# Mutating a nanobody against a YCII-related protein

The target is a YCII-related domain-containing protein from Rhodobacterales.

Target sequence: MPVANVVMFEFETSADLENWAEWYKRDGPFPNNEISLFVKTGETSAFGIASYPTEEDRVSGGKLRDALVKGDVPFKIKEIIPFGGPVLVEFIDGVLFPKRVK

Starting nanobody, numbered sequentially along the chain: EVQLVESGGGLVQPGGSLRLSCAASGFDFLFYRMSWVRQAPGKGLEWVATINWKGNEKYYVDSVKGRFTISRDNAKKSLYLQMNSLRAEDTAVYYCARLSMLGTNPEGTEDVDHRGQGTLVTVSS

Co-folded model of the target and the binder:
Amino acid sequence: MPVANVVMFEFETSADLENWAEWYKRDGPFPNNEISLFVKTGETSAFGIASYPTEEDRVSGGKLRDALVKGDVPFKIKEIIPFGGPVLVEFIDGVLFPKRVK
Amino acid sequence: EVQLVESGGGLVQPGGSLRLSCAASGFDFLFYRMSWVRQAPGKGLEWVATINWKGNEKYYVDSVKGRFTISRDNAKKSLYLQMNSLRAEDTAVYYCARLSMLGTNPEGTEDVDHRGQGTLVTVSS
């Protein structure tokens, strides 16, 4: 069953948001991620959506994100608000994804 | 403080093999691209190989492709270089190097922000 992290990001500056996006493009996604979106919602705000095949992978991805943003990194983040849960509906190219087997 | 400590250098005959190791500490090793760079006697610094943080993208200078393999163990905070089919031209001090997280060129020395003390590899008859 796919599960996802949904994360609200507030960056200190627009350059910090852009630096995170560029780093993630080159060095992302986190291991075992299936679908990843990083959506700019304001000058310094964004939503991240990252799906994983298992709850263990989702938790691991969240821990990696938290460790990364606590480090000495070139993208300073003012606030992160994470949520997690199962992916109830998944359309890809307008097609509903078929049943998933564990 | 950032520390990178290389080991495994030595004297080896042409055609031989060596495995270099680098122990990292003082920074969050997991999230950094890492490189091996080398300096032959009387020469400038030359980029050898780079590996991304996940270990799934690897880059090599043309002169070592097919002979050298870069790898990492994130749990042990360690970087490795397996060197096979060594040639006299591979004689150099080899440095473990950390790349800036905003660096854009994995195939050079421009993005190196820290390197270790180096380990000497001598390839001679």
């Amino acid at each position: 069953m796919p599960v996802a992290n949904v994360v609200m990001f507030e960056f200190e500056t627009s350059a910090d948001l852009e630096n995170w996006a560029e780093w993630y493009k080159r060095d992302g996604p986190f291991p075992n991620n299936e679908i990843s979106l990083f959506v700019k919602t304001g000058e310094t705000s964004a939503f991240g959506i990252a799906s994983y095949p298992t709850e263990e992978d989702r938790v691991s991805g969240g821990k990696l994100r938290d460790a990364l943003v606590k480090g000495d990194v070139p993208f300073k983040i003012k606030e992160i608000i994470p949520f997690g849960g199962p992916v109830l509906v998944e359309f890809i190219d307008g097609v509903l994804f078929p049943k998933r087997v564990k | 403080e950032v520390q990178l400590v290389e080991s495994g250098g030595g004297l080896v005959q042409p055609g031989g093999s060596l495995r270099l190791s680098c122990a990292a500490s003082g920074f969050d090793f997991l999230f950094y691209r890492m490189s091996w760079v080398r300096q032959a006697p009387g020469k400038g610094l030359e980029w050898v190989a780079t590996i991304n943080w996940k270990g799934n993208e690897k880059y090599y200078v043309d002169s070592v492709k097919g002979r050298f393999t870069i790898s990492r163990d994130n749990a042990k905070k360690s970087l490795y270089l397996q060197m096979n089919s060594l040639r006299a031209e591979d004689t150099a001090v080899y440095y473990c190097a950390r790349l800036s997280m905003l660096g854009t060129n994995p195939e050079g020395t421009e993005d190196v922000d820290h390197r270790g003390q180096g380990t000497l590899v001598t390839v001679s008859s």

All structures and binding outcomes here are computed predictions, not experimental measurements.

## 1. Leucine 30 to isoleucine

The first candidate changes leucine 30 to isoleucine, and it is predicted to be a looser binder than its parent, the starting nanobody. Leu30, in CDR1, only grazes the target's Leu64, yet with isoleucine the complex cannot be placed reliably. Branching nearer the backbone may disturb the loop, although so slight a contact does not explain the result. Leu30 stays.

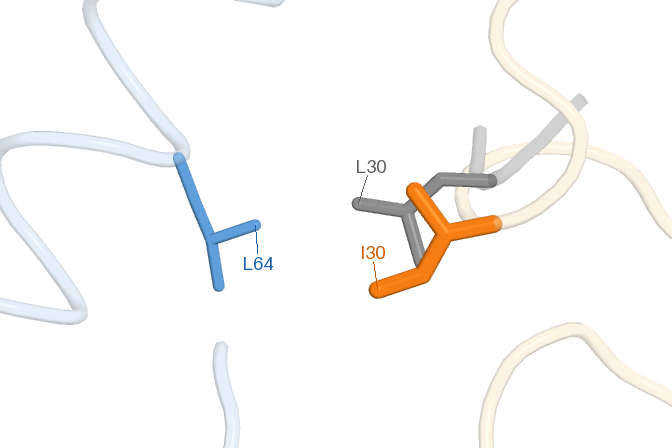
Binder leucine 30 (gray) to isoleucine (orange), with the target's Leu64 in blue. These views use one predicted model apiece and draw its polar contacts as dashes; the text counts only contacts that most of the models share.

## 2. Lysine 54 to methionine

Changing lysine 54 to methionine is expected to make the nanobody bind far less avidly than the parent. Lys54, in CDR2, hydrogen bonds to the target's backbone at Gly28 and Pro29, while the mutant has no dependable binding orientation. Methionine is similarly long but its side chain cannot donate these bonds, which probably contributes to the loss. Lysine is kept.

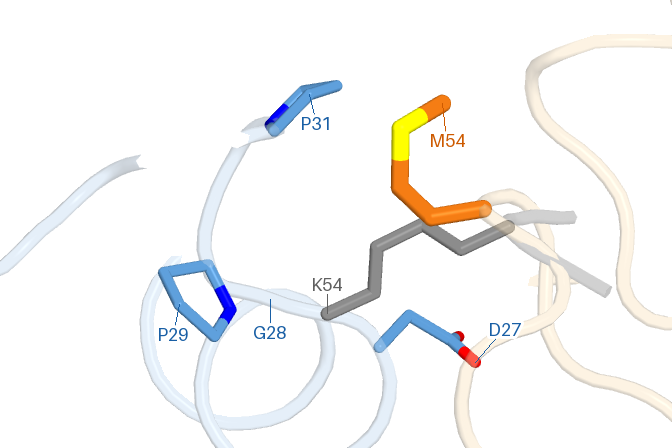
Binder lysine 54 to methionine, with target residues Asp27, Gly28, Pro29 and Pro31.

## 3. Threonine 104 to lysine

With threonine 104 changed to lysine, affinity is estimated to be higher than the parent's. Both residues merely brush the target's Arg26 from CDR3, but the binder's nearby Leu102 gains a backbone hydrogen bond to that arginine. The benefit may therefore be indirect, arising from how the loop sits. This candidate becomes the parent.

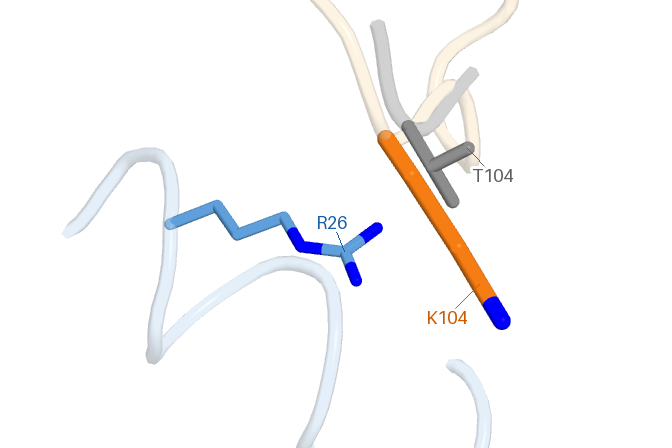
Binder threonine 104 to lysine, with the target's Arg26.

## 4. Arginine 33 to histidine

Next comes arginine 33 to histidine, which is predicted to give a looser binder than the parent. Arg33, in CDR1, rests against the target's Asp27 and forms a salt bridge with it, whereas histidine offers only a hydrogen bond.

Other contacts shift too. The binder's Trp53 leaves the target's Pro31, backbone bonding to the target's Arg26 passes from binder Leu102 to Ser100 and Met101, and Leu102 meets the target's Trp23. These additions apparently cannot make up for losing a long, positive partner for the aspartate. Arg33 remains.

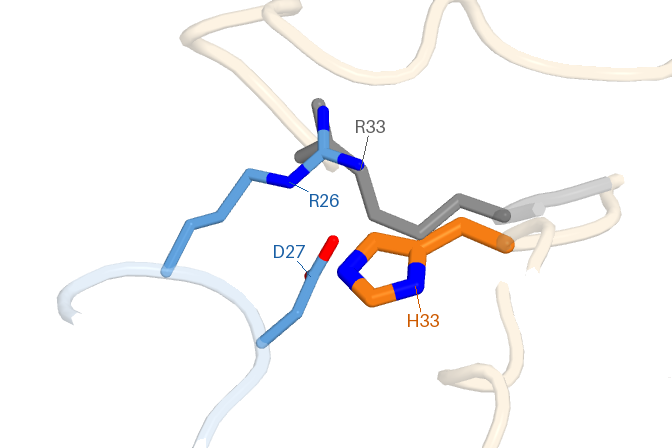
Binder arginine 33 to histidine, with target residues Arg26 and Asp27.

## 5. Lysine 104 to glutamate

The nanobody with lysine 104 changed to glutamate is expected to bind about as avidly as the parent. Lysine's light touch on the target's Arg26 gives way to no lasting contact, while the binder's Lys54 settles against the target's Pro31. Since reversing the charge matters so little, positive charge is unlikely to explain the earlier gain here. The parent keeps Lys104.

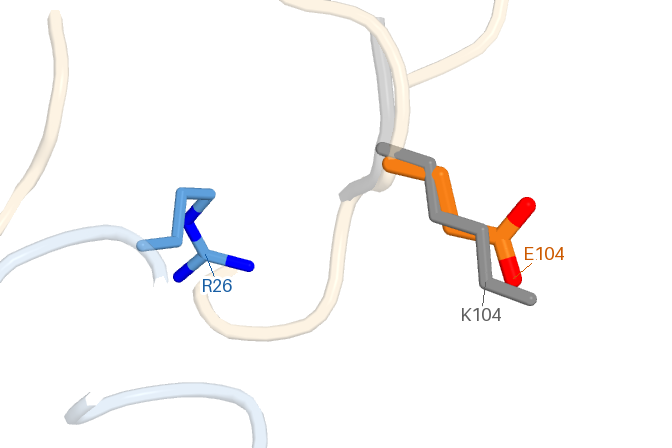
Binder lysine 104 to glutamate, with the target's Arg26.

## 6. Leucine 30 to tyrosine

For leucine 30 to tyrosine, the estimated affinity is far lower than the parent's. Leucine's glancing contact with the target's Leu64 is replaced by a complex too uncertain to interpret. Neither isoleucine nor a bulky ring substitutes well, so Leu30 may help shape CDR1, and it is retained.

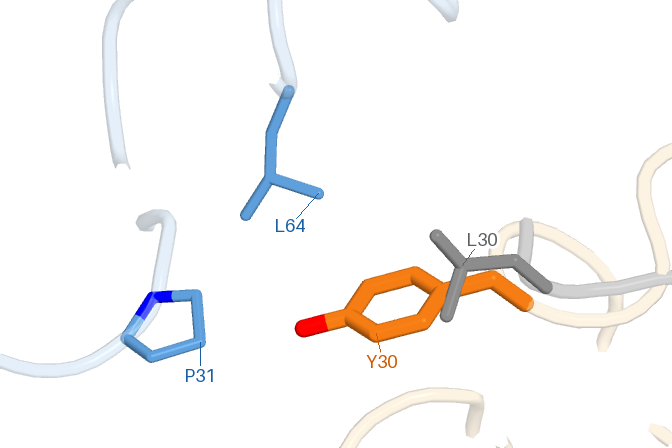
Binder leucine 30 to tyrosine, with target residues Pro31 and Leu64.

## 7. Tryptophan 53 to tyrosine

This candidate changes tryptophan 53 to tyrosine and is modelled as a much looser binder than the parent. Trp53, in CDR2, lies against the target's Asp27, Phe30 and Pro31 and hydrogen bonds to the Asp27 backbone. With tyrosine, no trustworthy arrangement emerges. Its smaller ring and differently placed donor probably cannot combine that coverage with that bond. Trp53 stays.

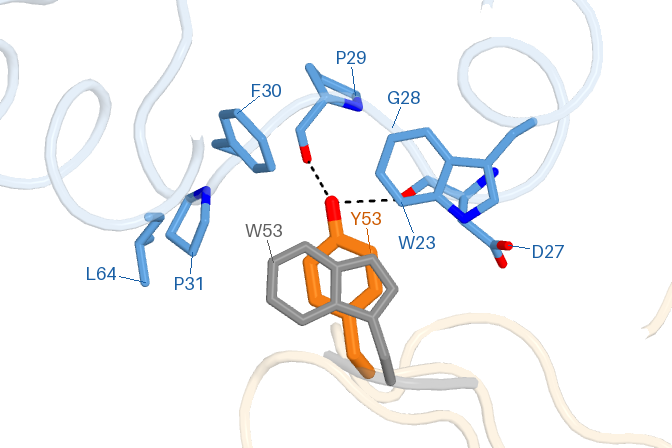
Binder tryptophan 53 to tyrosine, with target residues including Asp27, Phe30 and Pro31.

## 8. Aspartate 28 to glycine

Mutating aspartate 28 to glycine is predicted to make binding less avid than the parent's. The binder's Asp28, in CDR1, just reaches the target's Ala67, and glycine holds no consistent contact. That small difference explains little, although glycine could make the loop more flexible and costlier to order. The mutation is dropped.

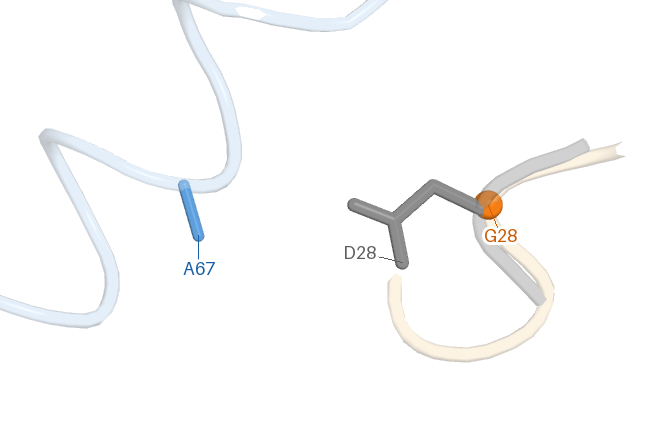
Binder aspartate 28 to glycine, with the target's Ala67.

## 9. Methionine 101 to glutamate

The computed affinity for methionine 101 to glutamate is far below the parent's. Met101, in CDR3, nestles among the target's Trp23, Val73 and Pro74, while the glutamate variant finds no convincing placement. Burying a carboxylate in this hydrophobic patch would strip away its water without supplying a countercharge, a likely reason for the drop. Met101 is kept.

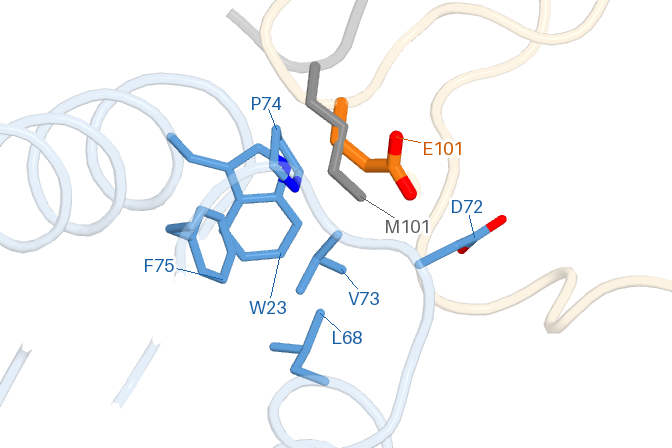
Binder methionine 101 to glutamate, with target residues including Trp23, Val73, Pro74 and Phe75.

## 10. Glycine 103 to tryptophan

Here the mutation is glycine 103 to tryptophan, and the predicted result is a tighter binder than the parent. Gly103, in CDR3, makes a backbone hydrogen bond to the target's Arg26. Tryptophan preserves it, lies across the target's Arg26 and Asp27, and hydrogen bonds to Asp27.

The binder's Arg33 also gains a bond to the Arg26 backbone, while its Leu102 loses one to that residue. The improvement plausibly comes from putting a broad ring with a polar NH where there was no side chain. This candidate, carrying Trp103 and Lys104, becomes the parent.

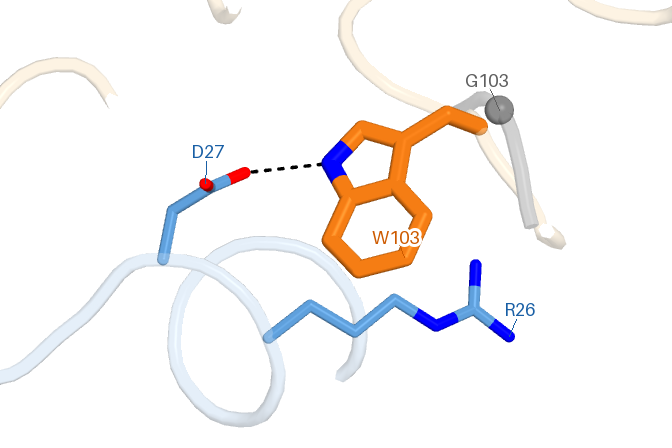
Binder glycine 103 to tryptophan, with target residues Arg26 and Asp27.

## 11. Tryptophan 53 to isoleucine

With tryptophan 53 changed to isoleucine, the nanobody is expected to bind far less avidly than the parent. Isoleucine still meets the target's Asp27, but loses the hydrogen bond and the reach to Phe30 and Pro31. The binder's Lys54 also loses its bond to the target's Pro29.

New contacts from binder Phe31 to target Trp23 and from binder Met101 to target Phe75 do not compensate. Hydrophobicity alone seems insufficient at position 53, and the parent stands.

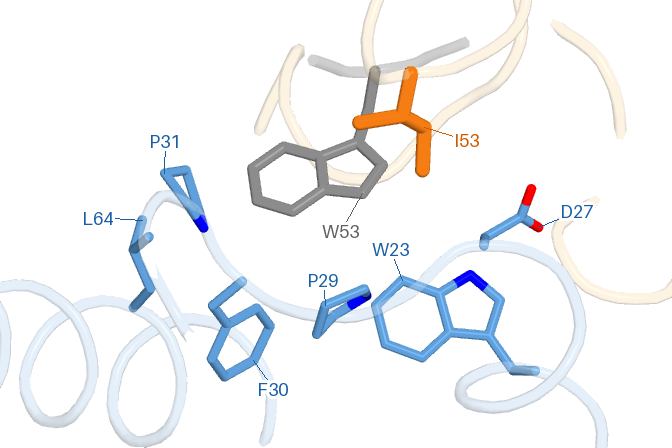
Binder tryptophan 53 to isoleucine, with target residues including Asp27, Pro29, Phe30 and Pro31.

## 12. Tryptophan 103 to aspartate

Changing tryptophan 103 to aspartate gives an estimated affinity far lower than the parent's. Aspartate keeps the backbone bond to the target's Arg26 and adds a salt bridge, but gives up the ring's packing and the bond to the target's Asp27. The binder's Arg33 now lies near the like-charged Arg26, while its Phe31 and Met101 pick up the target's Trp23 and Phe75, respectively.

An exposed salt bridge seems a poor trade for the ring, especially with the target's negative Asp27 next door. Trp103 remains.

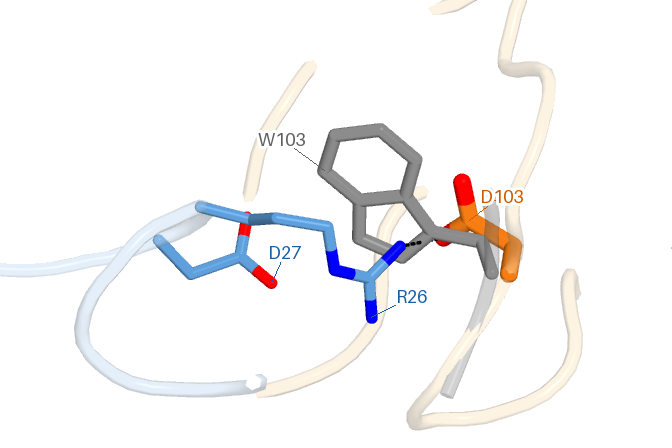
Binder tryptophan 103 to aspartate, with target residues Arg26 and Asp27.

## 13. Lysine 54 to glutamine

The mutation under evaluation is lysine 54 to glutamine, predicted to give about as tight a binder as the parent. Glutamine keeps the bond to the target's Pro29 backbone and the contact with Pro31, but not the bond to Gly28. Elsewhere, binder Met101 gains target Phe75, and binder Trp53 loses target Pro31. Set beside methionine, this suggests that donating a hydrogen bond matters more here than charge. Lys104 and Trp103 carry on with Lys54 unchanged.

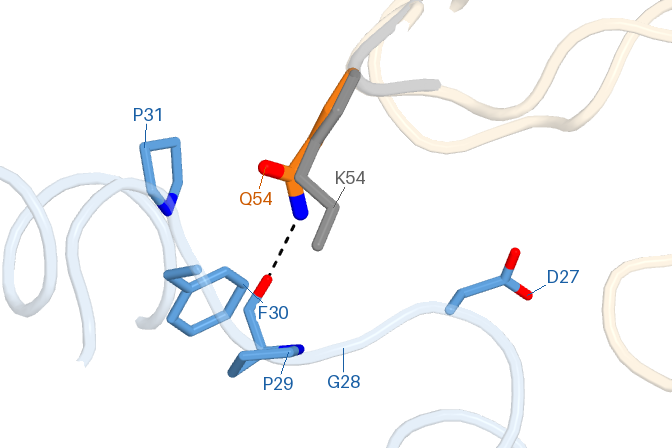
Binder lysine 54 to glutamine, with target residues including Gly28, Pro29 and Pro31.

## 14. Tyrosine 32 to arginine

The candidate with tyrosine 32 changed to arginine is expected to bind more avidly than the parent. Tyr32, in CDR1, skims the target's Asp72, while arginine has no persistent target contact. The binder's Met101 meanwhile exchanges the target's Val73 for Phe75. Longer-range attraction to Asp72 is conceivable, but the contacts do not establish a cause. Arg32 joins Trp103 and Lys104 in the new parent.

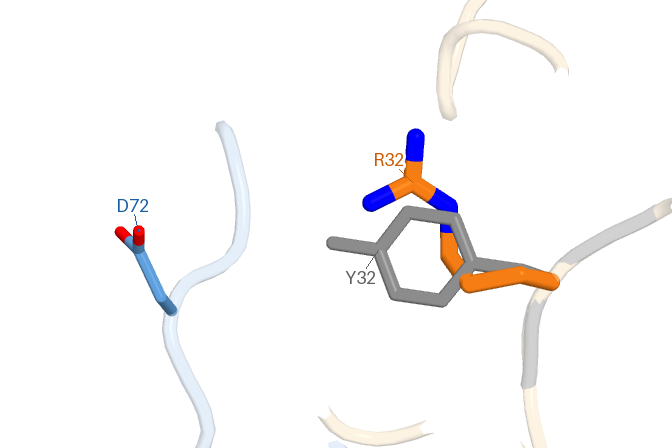
Binder tyrosine 32 to arginine, with the target's Asp72.

## 15. Lysine 54 to phenylalanine

For lysine 54 to phenylalanine, affinity is estimated to be lower than the parent's. The ring still leans on the target's Pro31 but cannot supply lysine's bonds to the Gly28 and Pro29 backbone. The binder's Leu102 gains contact with the target's Trp23, apparently too little to compensate. This again points to a need for a donor, and Lys54 stays.

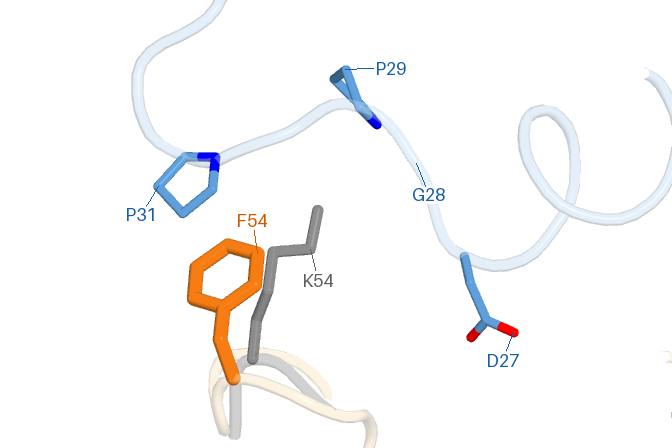
Binder lysine 54 to phenylalanine, with target residues Asp27, Gly28, Pro29 and Pro31.

## 16. Tryptophan 53 to histidine

This candidate changes tryptophan 53 to histidine and is predicted to be a far looser binder than the parent. Histidine retains both the packing and the backbone bond at the target's Asp27, but misses Phe30, Pro31 and Leu64, all of which tryptophan reaches in this parent.

The binder's Phe31 trades the target's Ala67 for Phe30, and its Arg33 and Lys54 lose bonds to the target's backbone at Arg26 and Gly28, respectively. Because histidine's own hydrogen bond survives, the large ring surface is probably what is missing. Trp53 is retained.

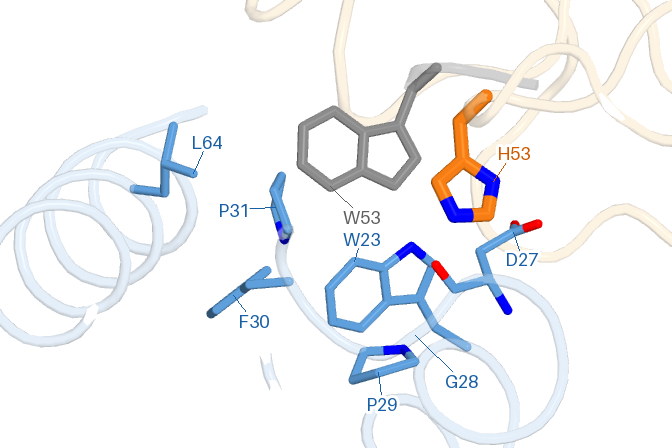
Binder tryptophan 53 to histidine, with target residues including Asp27, Phe30, Pro31 and Leu64.

## The resulting design and what the target wants

The best design combines tyrosine 32 to arginine, glycine 103 to tryptophan and threonine 104 to lysine. It is predicted to bind far better than the starting nanobody, with a confidently modelled interface.

Final sequence: EVQLVESGGGLVQPGGSLRLSCAASGFDFLFRRMSWVRQAPGKGLEWVATINWKGNEKYYVDSVKGRFTISRDNAKKSLYLQMNSLRAEDTAVYYCARLSMLWKNPEGTEDVDHRGQGTLVTVSS

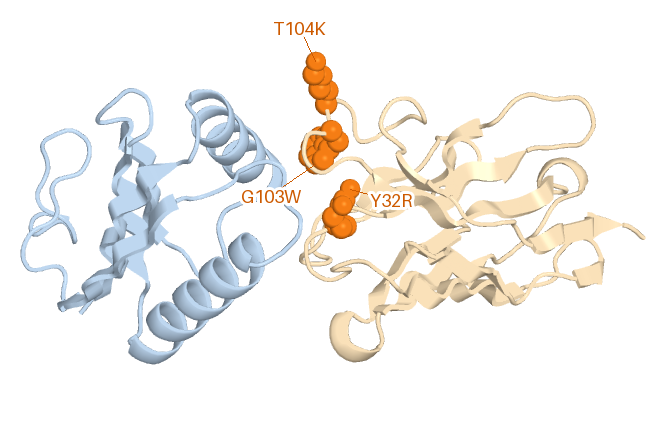
The final complex, with the target pale blue, the binder pale orange and the side chains that differ from the start as orange spheres.

The predictions favor a binder that surrounds the target's stretch from Arg26 to Pro31, where a helix runs into a loop. Tryptophan suits binder positions 53 and 103, each pairing a broad surface with a hydrogen bond. Position 33 favors arginine opposite the target's Asp27, and position 54 favors a flexible donor, lysine or glutamine, for the target's backbone.

Hydrophobic side chains carry the rest of the modelled interface. Binder Met101 sits against target Trp23, Pro74 and Phe75. Binder Phe31 covers target Leu64, Ala67 and Leu68, and binder Leu102 meets target Asn19 and Pro74, although neither position is varied here. At the binder's margins, the predictions favor Asp28, Leu30, Arg32 and either lysine or glutamate at 104, for reasons the contacts leave unclear.

They argue against smaller side chains at 53, nonpolar ones at 54, histidine at 33 and acidic residues at 101 or 103, even when, as at 103, the change creates a salt bridge.